The starting design was a 67-residue minibinder directed at a phage integrase family protein from Bifidobacterium. All structures and binding effects described here were predicted by computation, and none was measured.

Target sequence: MSNGDRKRRKWGCVVACKDADGRIVSWQARYQSPVNPRQRIYRRFGLEFQTEAYRWLDEEHALVIDHKKGIRRWTHPSARTMHGRVLFSSYATRFVADLRKKDGSELSGRSKRIQKAALDKLLPWFGETPMCDITEEFVNEWYAKACDEVRPSALEHAVWLLKRVMRAATERQPDGGPLCFVKLL

Starting design: SVRRFLRDELGLSEEEIDRFLSPVSAPVTYYDVYSYDNDDGTDTYIFFLYDKRRRFIAVLRLRRRRR

Here is the predicted structure of the unmutated complex.
């Protein structure tokens, strides 16, 4: 073994980003897209966060492996982060506004009122929770209390809406690219 | 600061930065940047912006020609 450098079999890489004077100012983690081999995926980390850059690559590697096994579909990390940091109130309100009949026409006035009433049952509990933080346990807590406070037909509509919103949020987005919405405080 | 990143790393002018940040009405303390390259020689940058309490303020997208 005459080779002075050992080959390192790491997935992805972390590159130092330097200013004009050669000083390292940040770290860029990168890996190859599993769906477009000509595309590189990048994330920038502050100077003090080199370890976090490697940790992020390990997490991304696991998602790429799951994609190749057919377990879960890989999506752009910005799309996942946008989805994960978007509040239920923002996403669910947009979801309800976009609801249409199967033929693409607008919902009836009665159907619109039913969906708004369903959303109003969900917002006090879920509204300020990021989509990624809504767990099965959190939903079960809501349901247990809602059973005691909400009439059965209204509860059924709220559960249906919640299931549809959560399904849409956890499935691929239509374009697979970054979300373009700006949320202002 | 996200302004320094836009100026120093991406080469935006102050006018371009002001236009890009104009939708943001709250002070930005923390930010996260994702990017990817496109087949047309451009790069896409996605900025997640947070206030001092780490509450989400905005997400912005910027497309720039690769240098």
């Amino acid at each position: 073994m005459s080779n002075g450098d050992r080959k390192r079999r790491k997935w992805g890489c972390v590159v130092a980003c330097k200013d004009a004077d050669g000083r390292i100012v940040s770290w860029q983690a990168r890996y190859q897209s599993p769906v477009n081999p000509r595309q590189r995926i990048y994330r920038r980390f502050g100077l003090e966060f080199q370890t976090e850059a490697y940790r992020w690559l390990d997490e991304e590697h696991a998602l790429v492996i799951d994609h190749k096994k057919g377990i879960r579909r890989w999506t752009h990390p910005s799309a996942r982060t946008m989805h994960g940091r978007v509040l239920f109130s923002s996403y669910a309100t947009r979801f309800v506004a976009d609801l249409r009949k199967k033929d693409g026409s607008e919902l009836s006035g009665r159907s619109k009122r039913i969906q708004k009433a369903a959303l109003d049952k969900l917002l006090p509990w879920f509204g300020e929770t990021p989509m990624c933080d809504i767990t099965e346990e959190f939903v079960n807590e809501w349901y247990a209390k809602a059973c005691d406070e909400v009439r059965p037909s209204a509860l059924e509509h709220a559960v249906w809406l919640l299931k549809r919103v959560m399904r849409a949020a956890t499935e691929r987005q239509p374009d697979g690219g970054p979300l373009c919405f700006v949320k202002l405080l | 600061s996200v302004r320094r990143f836009l100026r120093d790393e991406l080469g935006l002018s102050e006018e371009e930065i002001d236009r890009f940040l104009s939708p943001v009405s709250a002070p930005v303390t923390y930010y996260d940047v994702y990017s990817y390259d496109n087949d047309d020689g451009t790069d896409t940058y996605i900025f997640f912006l947070y206030d001092k309490r780490r509450r989400f303020i905005a997400v912005l997208r910027l497309r720039r020609r690769r240098r």

The binder's first strand paired with a target strand, with backbone hydrogen bonds from Val33, Ser35 and Asp37 to target Arg44, Tyr42 and Arg40, respectively. Binder Glu9 and Asp32 formed salt bridges with target Arg44 and Arg43, while binder Tyr34, Ile46, Phe48 and Val59 covered a target helix bearing Pro77, Ser78, Thr81 and Met82. Below, residues belong to the binder unless marked as the target's.

## Variant 1: F48Y, F56Y, A58E

Phe48, in the second strand, rested on target Ser78, Thr81 and Met82, whereas Phe56 and Ala58 had no lasting contacts. The predicted effect of F48Y, F56Y and A58E on binding was strongly detrimental. The binder could not be placed reliably. A hydroxyl at position 48 may suit the target helix poorly, but that edit was not isolated.

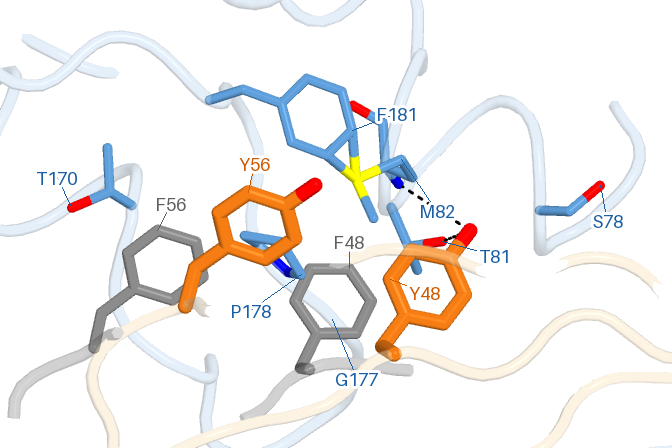
F48Y and F56Y near target Ser78, Thr81, Met82 and Phe181, with old side chains gray, new ones orange and target residues blue. Here and below, any dashes link polar atoms that lie close in one sampled model; the text follows the consensus of the predictions, so the two can differ.

## Variant 2: V33I

Val33 shared a backbone hydrogen bond with target Arg44. Applied to the starting design, V33I was predicted to favor binding, and it was carried forward. Ile33 kept the bond and the binder shifted. Isoleucine preserves the branching that suits a strand, but no new contact explained the gain.

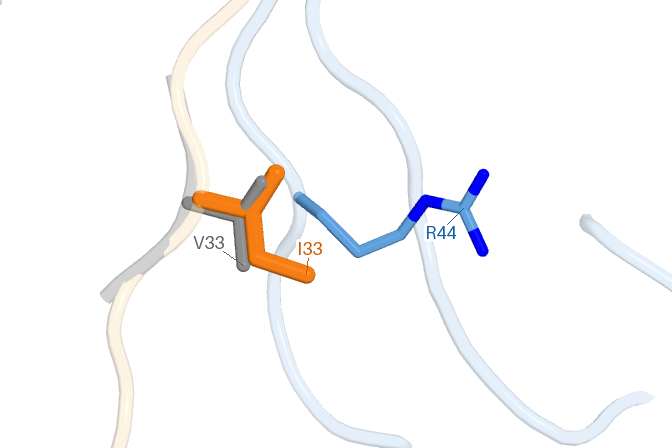
V33I beside target Arg44.

## Variant 3: S35A

Ser35 paired with the backbone of target Tyr42. With S35A, the modelled complex seemed much more loosely bound than the best design so far. The pairing survived, and both Ala35 and Asp37 lay against that tyrosine in a shifted pose. These added contacts did not account for the loss.

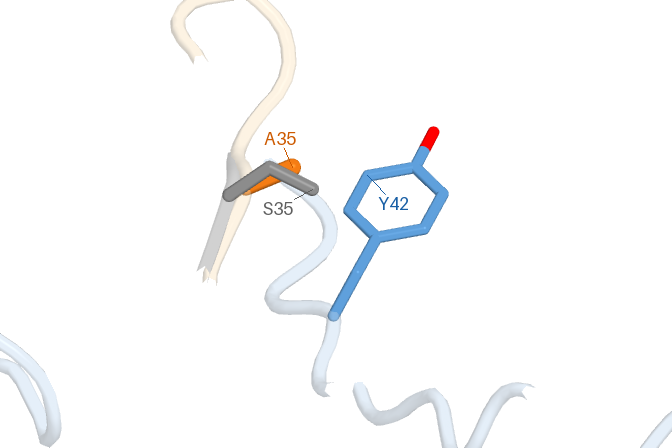
S35A beside target Tyr42.

## Variant 4: D39H, F48Y, Y50L

Loop residue Asp39 grazed target Asn36 and Arg38, Phe48 covered the target helix, and Tyr50 just reached target Arg85. The computed effect of D39H, F48Y and Y50L was strongly detrimental. No dependable binding mode emerged. F48Y, shared with variant 1, was a plausible but unproven cause.

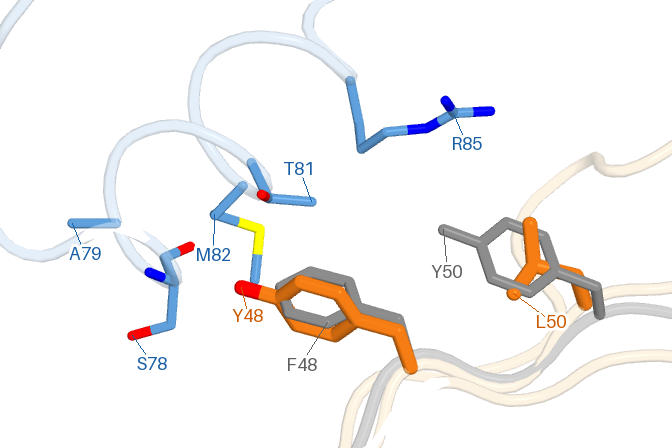
F48Y and Y50L, overlaid on the earlier pose, near target Ser78, Thr81, Met82 and Arg85.

## Variant 5: D32Y, I33D, D37L

Asp32 and Asp37 formed salt bridges with target Arg43 and Arg40, and Ile33 paired with target Arg44. Applied to the best design so far, D32Y, I33D and D37L were predicted to disfavor binding strongly. The binder's placement became uncertain. Removing two acids that faced arginines probably contributed, as may aspartate's poor fit to a strand at position 33.

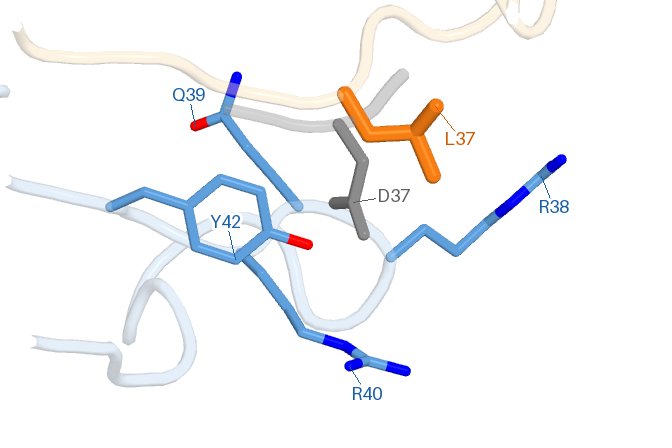
D37L near target Arg38, Gln39, Arg40 and Tyr42.

## Variant 6: D32Y, D37K, R61Y

Asp32 and Asp37 held the same salt bridges, and Arg61, in the third strand, brushed target Met82. With D32Y, D37K and R61Y, the modelled complex seemed far more loosely bound. No contacts could be assigned with confidence. Besides the loss of both acids, Lys37 may have been repelled by target Arg40.

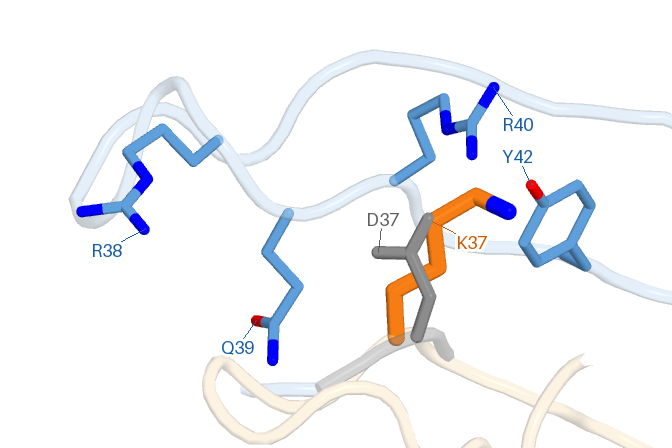
D37K, overlaid on the earlier pose, near target Arg38, Gln39, Arg40 and Tyr42.

## Variant 7: S35M

S35M lengthened the residue paired with target Tyr42. Its predicted effect on binding was detrimental. Met35 retained the backbone bond and leaned on the tyrosine. As with alanine, extra contact brought no benefit, and the reason was unclear.

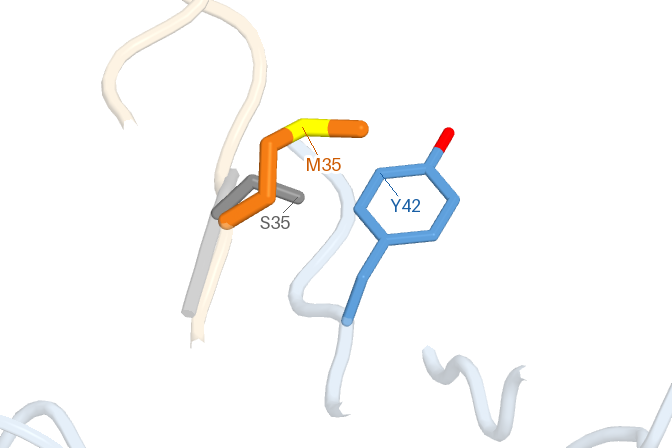
S35M beside target Tyr42.

## Variant 8: I33T, D37Y, I46V

Ile33 paired with target Arg44, Asp37 bonded to target Gln39 and Arg40, and Ile46 touched target Ser78. Applied together, I33T, D37Y and I46V were predicted to disfavor binding strongly. The model gave no reliable pose. This had also followed leucine and lysine at position 37, suggesting a need for a short polar side chain there, although other edits were always present.

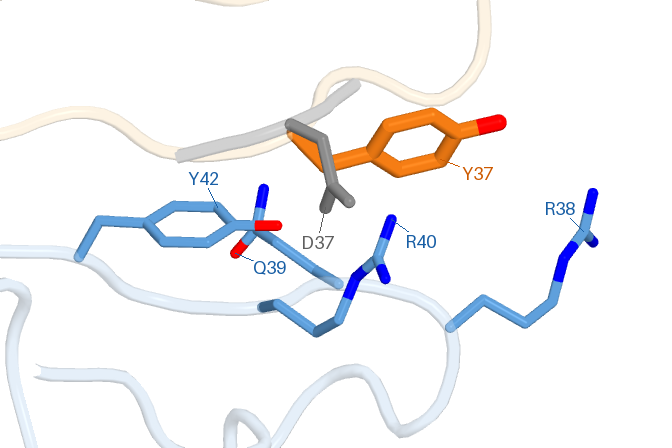
D37Y, overlaid on the earlier pose, near target Arg38, Gln39, Arg40 and Tyr42.

## Variant 9: E9L, Y36Q, D39E

Glu9, in the first helix, formed a salt bridge with target Arg44. Tyr36 lay against target Gln39, Ile41 and His76, and Asp39 skimmed target Asn36 and Arg38. With E9L, Y36Q and D39E, the modelled complex seemed much more loosely bound.

In the shifted pose, Leu9 scarcely reached target Arg44, Gln36 touched target Gln39 and hydrogen-bonded to target His76, and Glu39 remained peripheral. The new bond apparently could not replace a salt bridge and an aromatic surface.

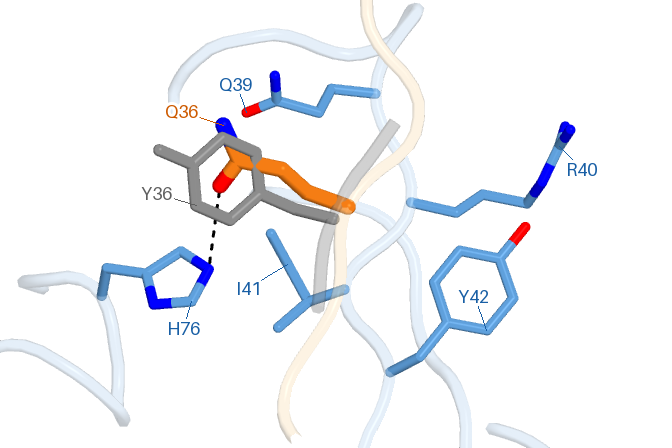
Y36Q near target Gln39, Ile41 and His76.

## Variant 10: Y34F, S35A, D43M

Tyr34 sat against target Arg43, Pro77, Ser78 and Thr81, hydrogen-bonding to the last. Ser35 paired with target Tyr42, and Asp43, in the second strand, had no stable partner. The predicted effect of Y34F, S35A and D43M was favorable, and all three were kept.

The binder shifted, Phe34 retained the packing without the hydrogen bond, and Ala35 and Met43 both met target Tyr42. Since S35A alone had been unfavorable, its companions apparently offset or altered its effect, perhaps by creating a more continuous nonpolar surface.

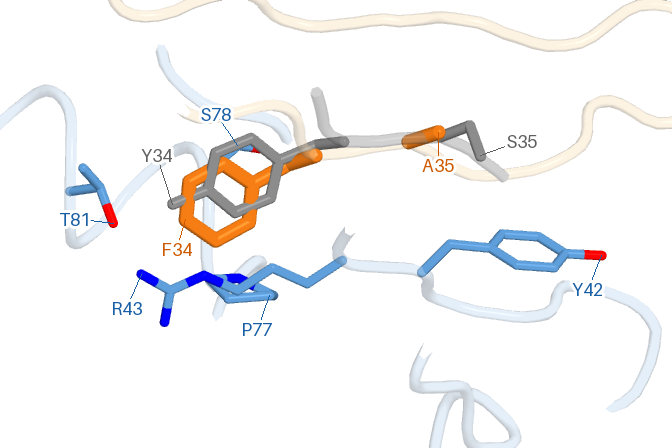
Y34F and S35A near target Tyr42, Arg43, Pro77, Ser78 and Thr81.

## Variant 11: F34Y

F34Y returned the hydroxyl to the ring between target Arg43 and the target helix. Applied to the new best design, it was predicted to disfavor binding strongly. Tyr34 kept the same neighbors and regained its bond to target Thr81. This single edit isolated a preference for phenylalanine, possibly because stripping water from the hydroxyl cost more than the bond repaid.

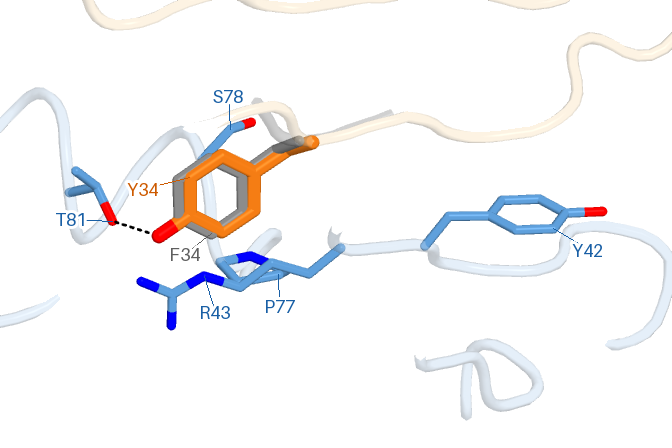
F34Y near target Arg43, Pro77, Ser78 and Thr81.

## Variant 12: E9W, F34I, A58Y

Glu9 paired its charge with target Arg44, Phe34 lay between the target's strand and helix, and Ala58 now touched target Val182. With E9W, F34I and A58Y, the modelled complex seemed far more loosely bound.

The pose changed, with Trp9 meeting target Cys17 and Lys18, Ile34 keeping the ring's neighbors and Tyr58 making no steady contact. The lost salt bridge, reduced filling at 34 or excess bulk at 58 could each have contributed.

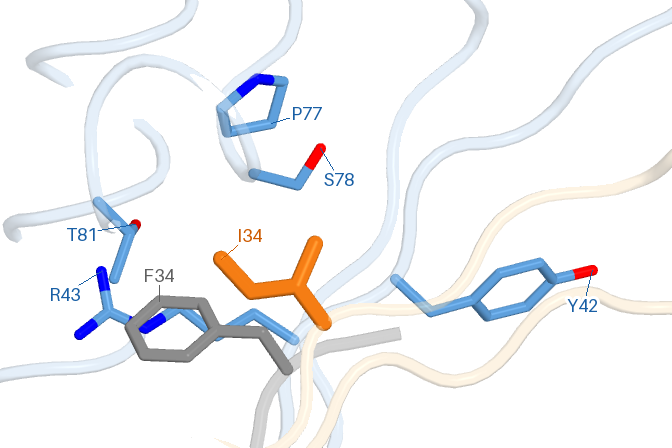
F34I near target Arg43, Pro77, Ser78 and Thr81.

## Variant 13: D39E, I46H, I57Q

Asp39 lightly touched target Asn36 and Arg38, Ile46 rested on target Ser78, and Ile57, in the third strand, paired with the backbone of target Lys183. The computed effect of D39E, I46H and I57Q was detrimental.

As the binder shifted, Glu39 gained a salt bridge with target Arg38 and His46 a hydrogen bond to target Ser78, but Gln57 disengaged. The lost backbone pairing may have outweighed both gains.

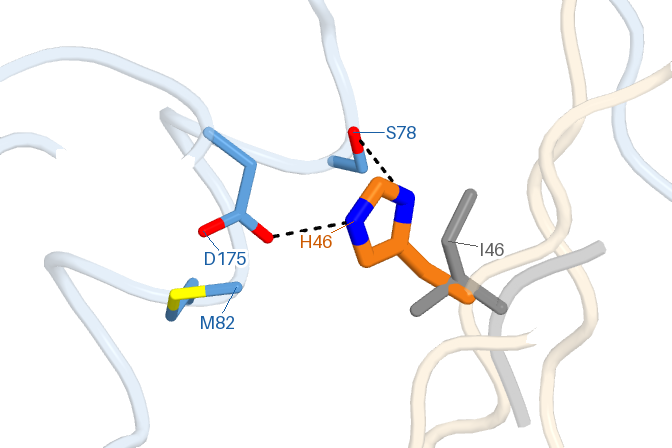
I46H near target Ser78, Met82 and Asp175.

## Variant 14: D37N, F48I, R66K

Asp37 bonded to target Gln39, Arg40 and Tyr42, Phe48 covered target Ser78, Thr81 and Met82, and loop residue Arg66 lay near the like charge of target Arg40. Applied together, D37N, F48I and R66K were predicted to favor binding, and they were carried forward.

Asn37 lacked the salt bridge but hydrogen-bonded to the backbone of target Arg38 and Arg40 and still held target Gln39. Ile48 kept target Thr81 and Met82, Lys66 had no persistent contact, and Ile33 gained packing against target Arg44. Relief of repulsion and a better local fit may both have helped.

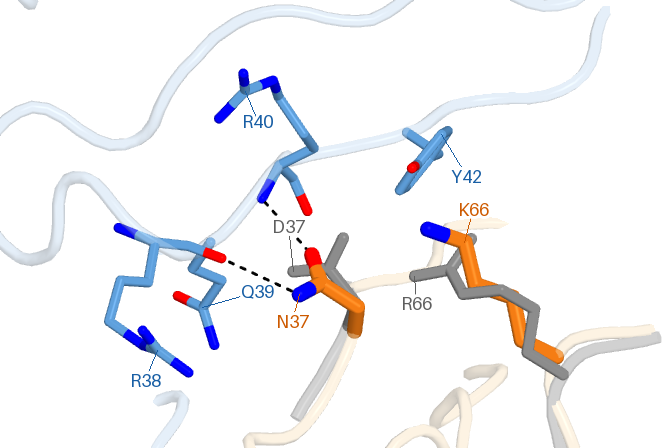
D37N and R66K near target Arg38, Gln39, Arg40 and Tyr42.

## Variant 15: Y36L, D39E, I46N

Tyr36 contacted target Gln39 and His76 and hydrogen-bonded to target Asp175. Asp39 grazed target Arg38, and Ile46 touched target Ser78. With Y36L, D39E and I46N, the modelled complex seemed much more loosely bound.

The binder moved, Leu36 lost target Asp175, Glu39 fell out of contact, and Asn46 stayed on target Ser78. As in variant 9, removing the tyrosine was a likely contributor, though polarity at 46 may also have mattered.

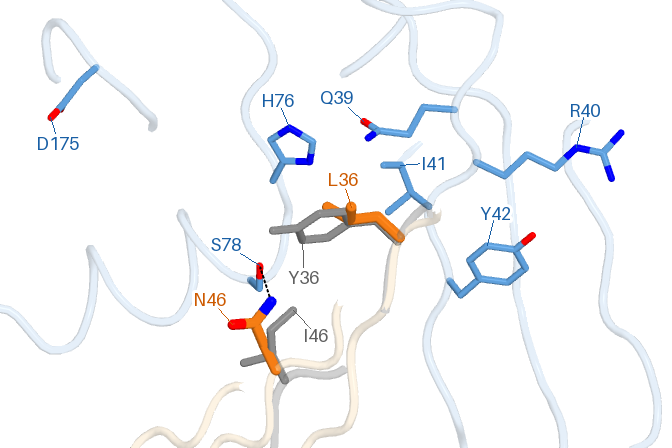
Y36L and I46N near target Gln39, His76, Ser78 and Asp175.

## Variant 16: F5N, F56S, V59P

Phe5, in the first helix, lay on target Arg44, and loop residue Phe56 on target Arg85 and Lys183. Val59 touched target Met82 and paired with the backbone of target Phe181. The predicted effect of F5N, F56S and V59P was detrimental.

Asn5 hardly reached target Arg44, Ser56 lost target Lys183, and Pro59, which has no amide hydrogen, lost the backbone bond. New contacts in the shifted pose, including Glu9 with target Val25 and Ser26, apparently did not compensate.

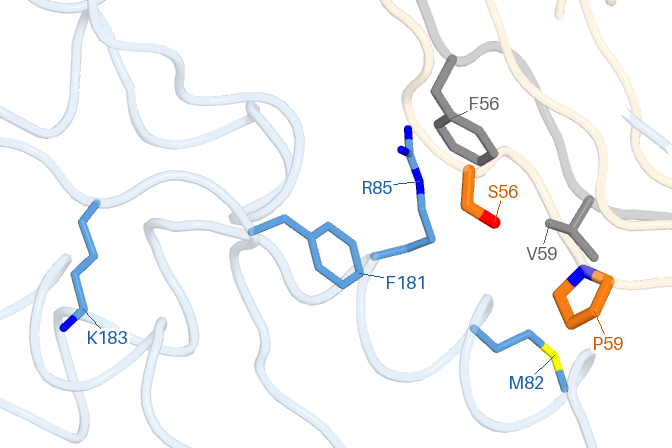
V59P and F56S near target Met82, Arg85, Phe181 and Lys183.

## Final design and target preferences

Variant 14 was the best overall, with predicted binding far better than the start and a confidently modelled interface. It carried V33I, Y34F, S35A, D37N, D43M, F48I and R66K.

Final design: SVRRFLRDELGLSEEEIDRFLSPVSAPVTYYDIFAYNNDDGTMTYIFILYDKRRRFIAVLRLRRRKR

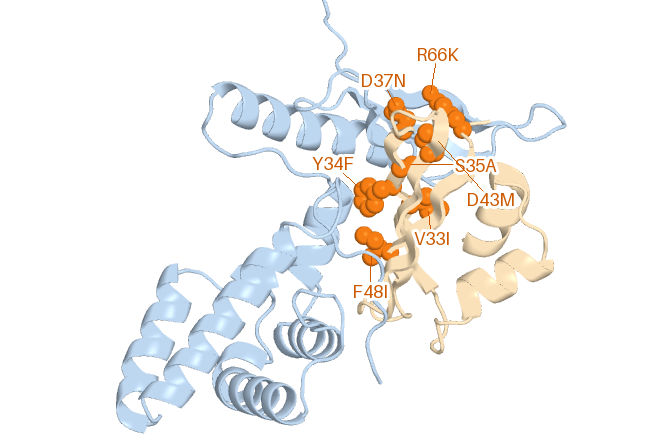
The final complex, with the target pale blue, the binder pale orange and side chains that differ from the start as orange spheres.

The predictions favored a binder strand paired along target residues 40 to 44, with isoleucine over valine at 33 and phenylalanine over tyrosine at 34, both supported by single edits. Combined edits pointed less directly to tyrosine at 36, a short polar residue such as asparagine at 37, and acids at 9 and 32 facing target Arg44 and Arg43. Ala35 was favored only alongside Phe34 and Met43.

Around this strand, the favored design placed Phe5 on target Arg44 and nonpolar side chains at 46, 48, 56 and 59 against the target helix, while the backbone at 57 and 59 bonded to target Lys183 and Phe181. The predictions argued against a ring hydroxyl at 34 and, more tentatively, against tyrosine at 48, long or bulky residues at 37 or 58, proline at 59, and trading nonpolar packing for additional hydrogen bonds.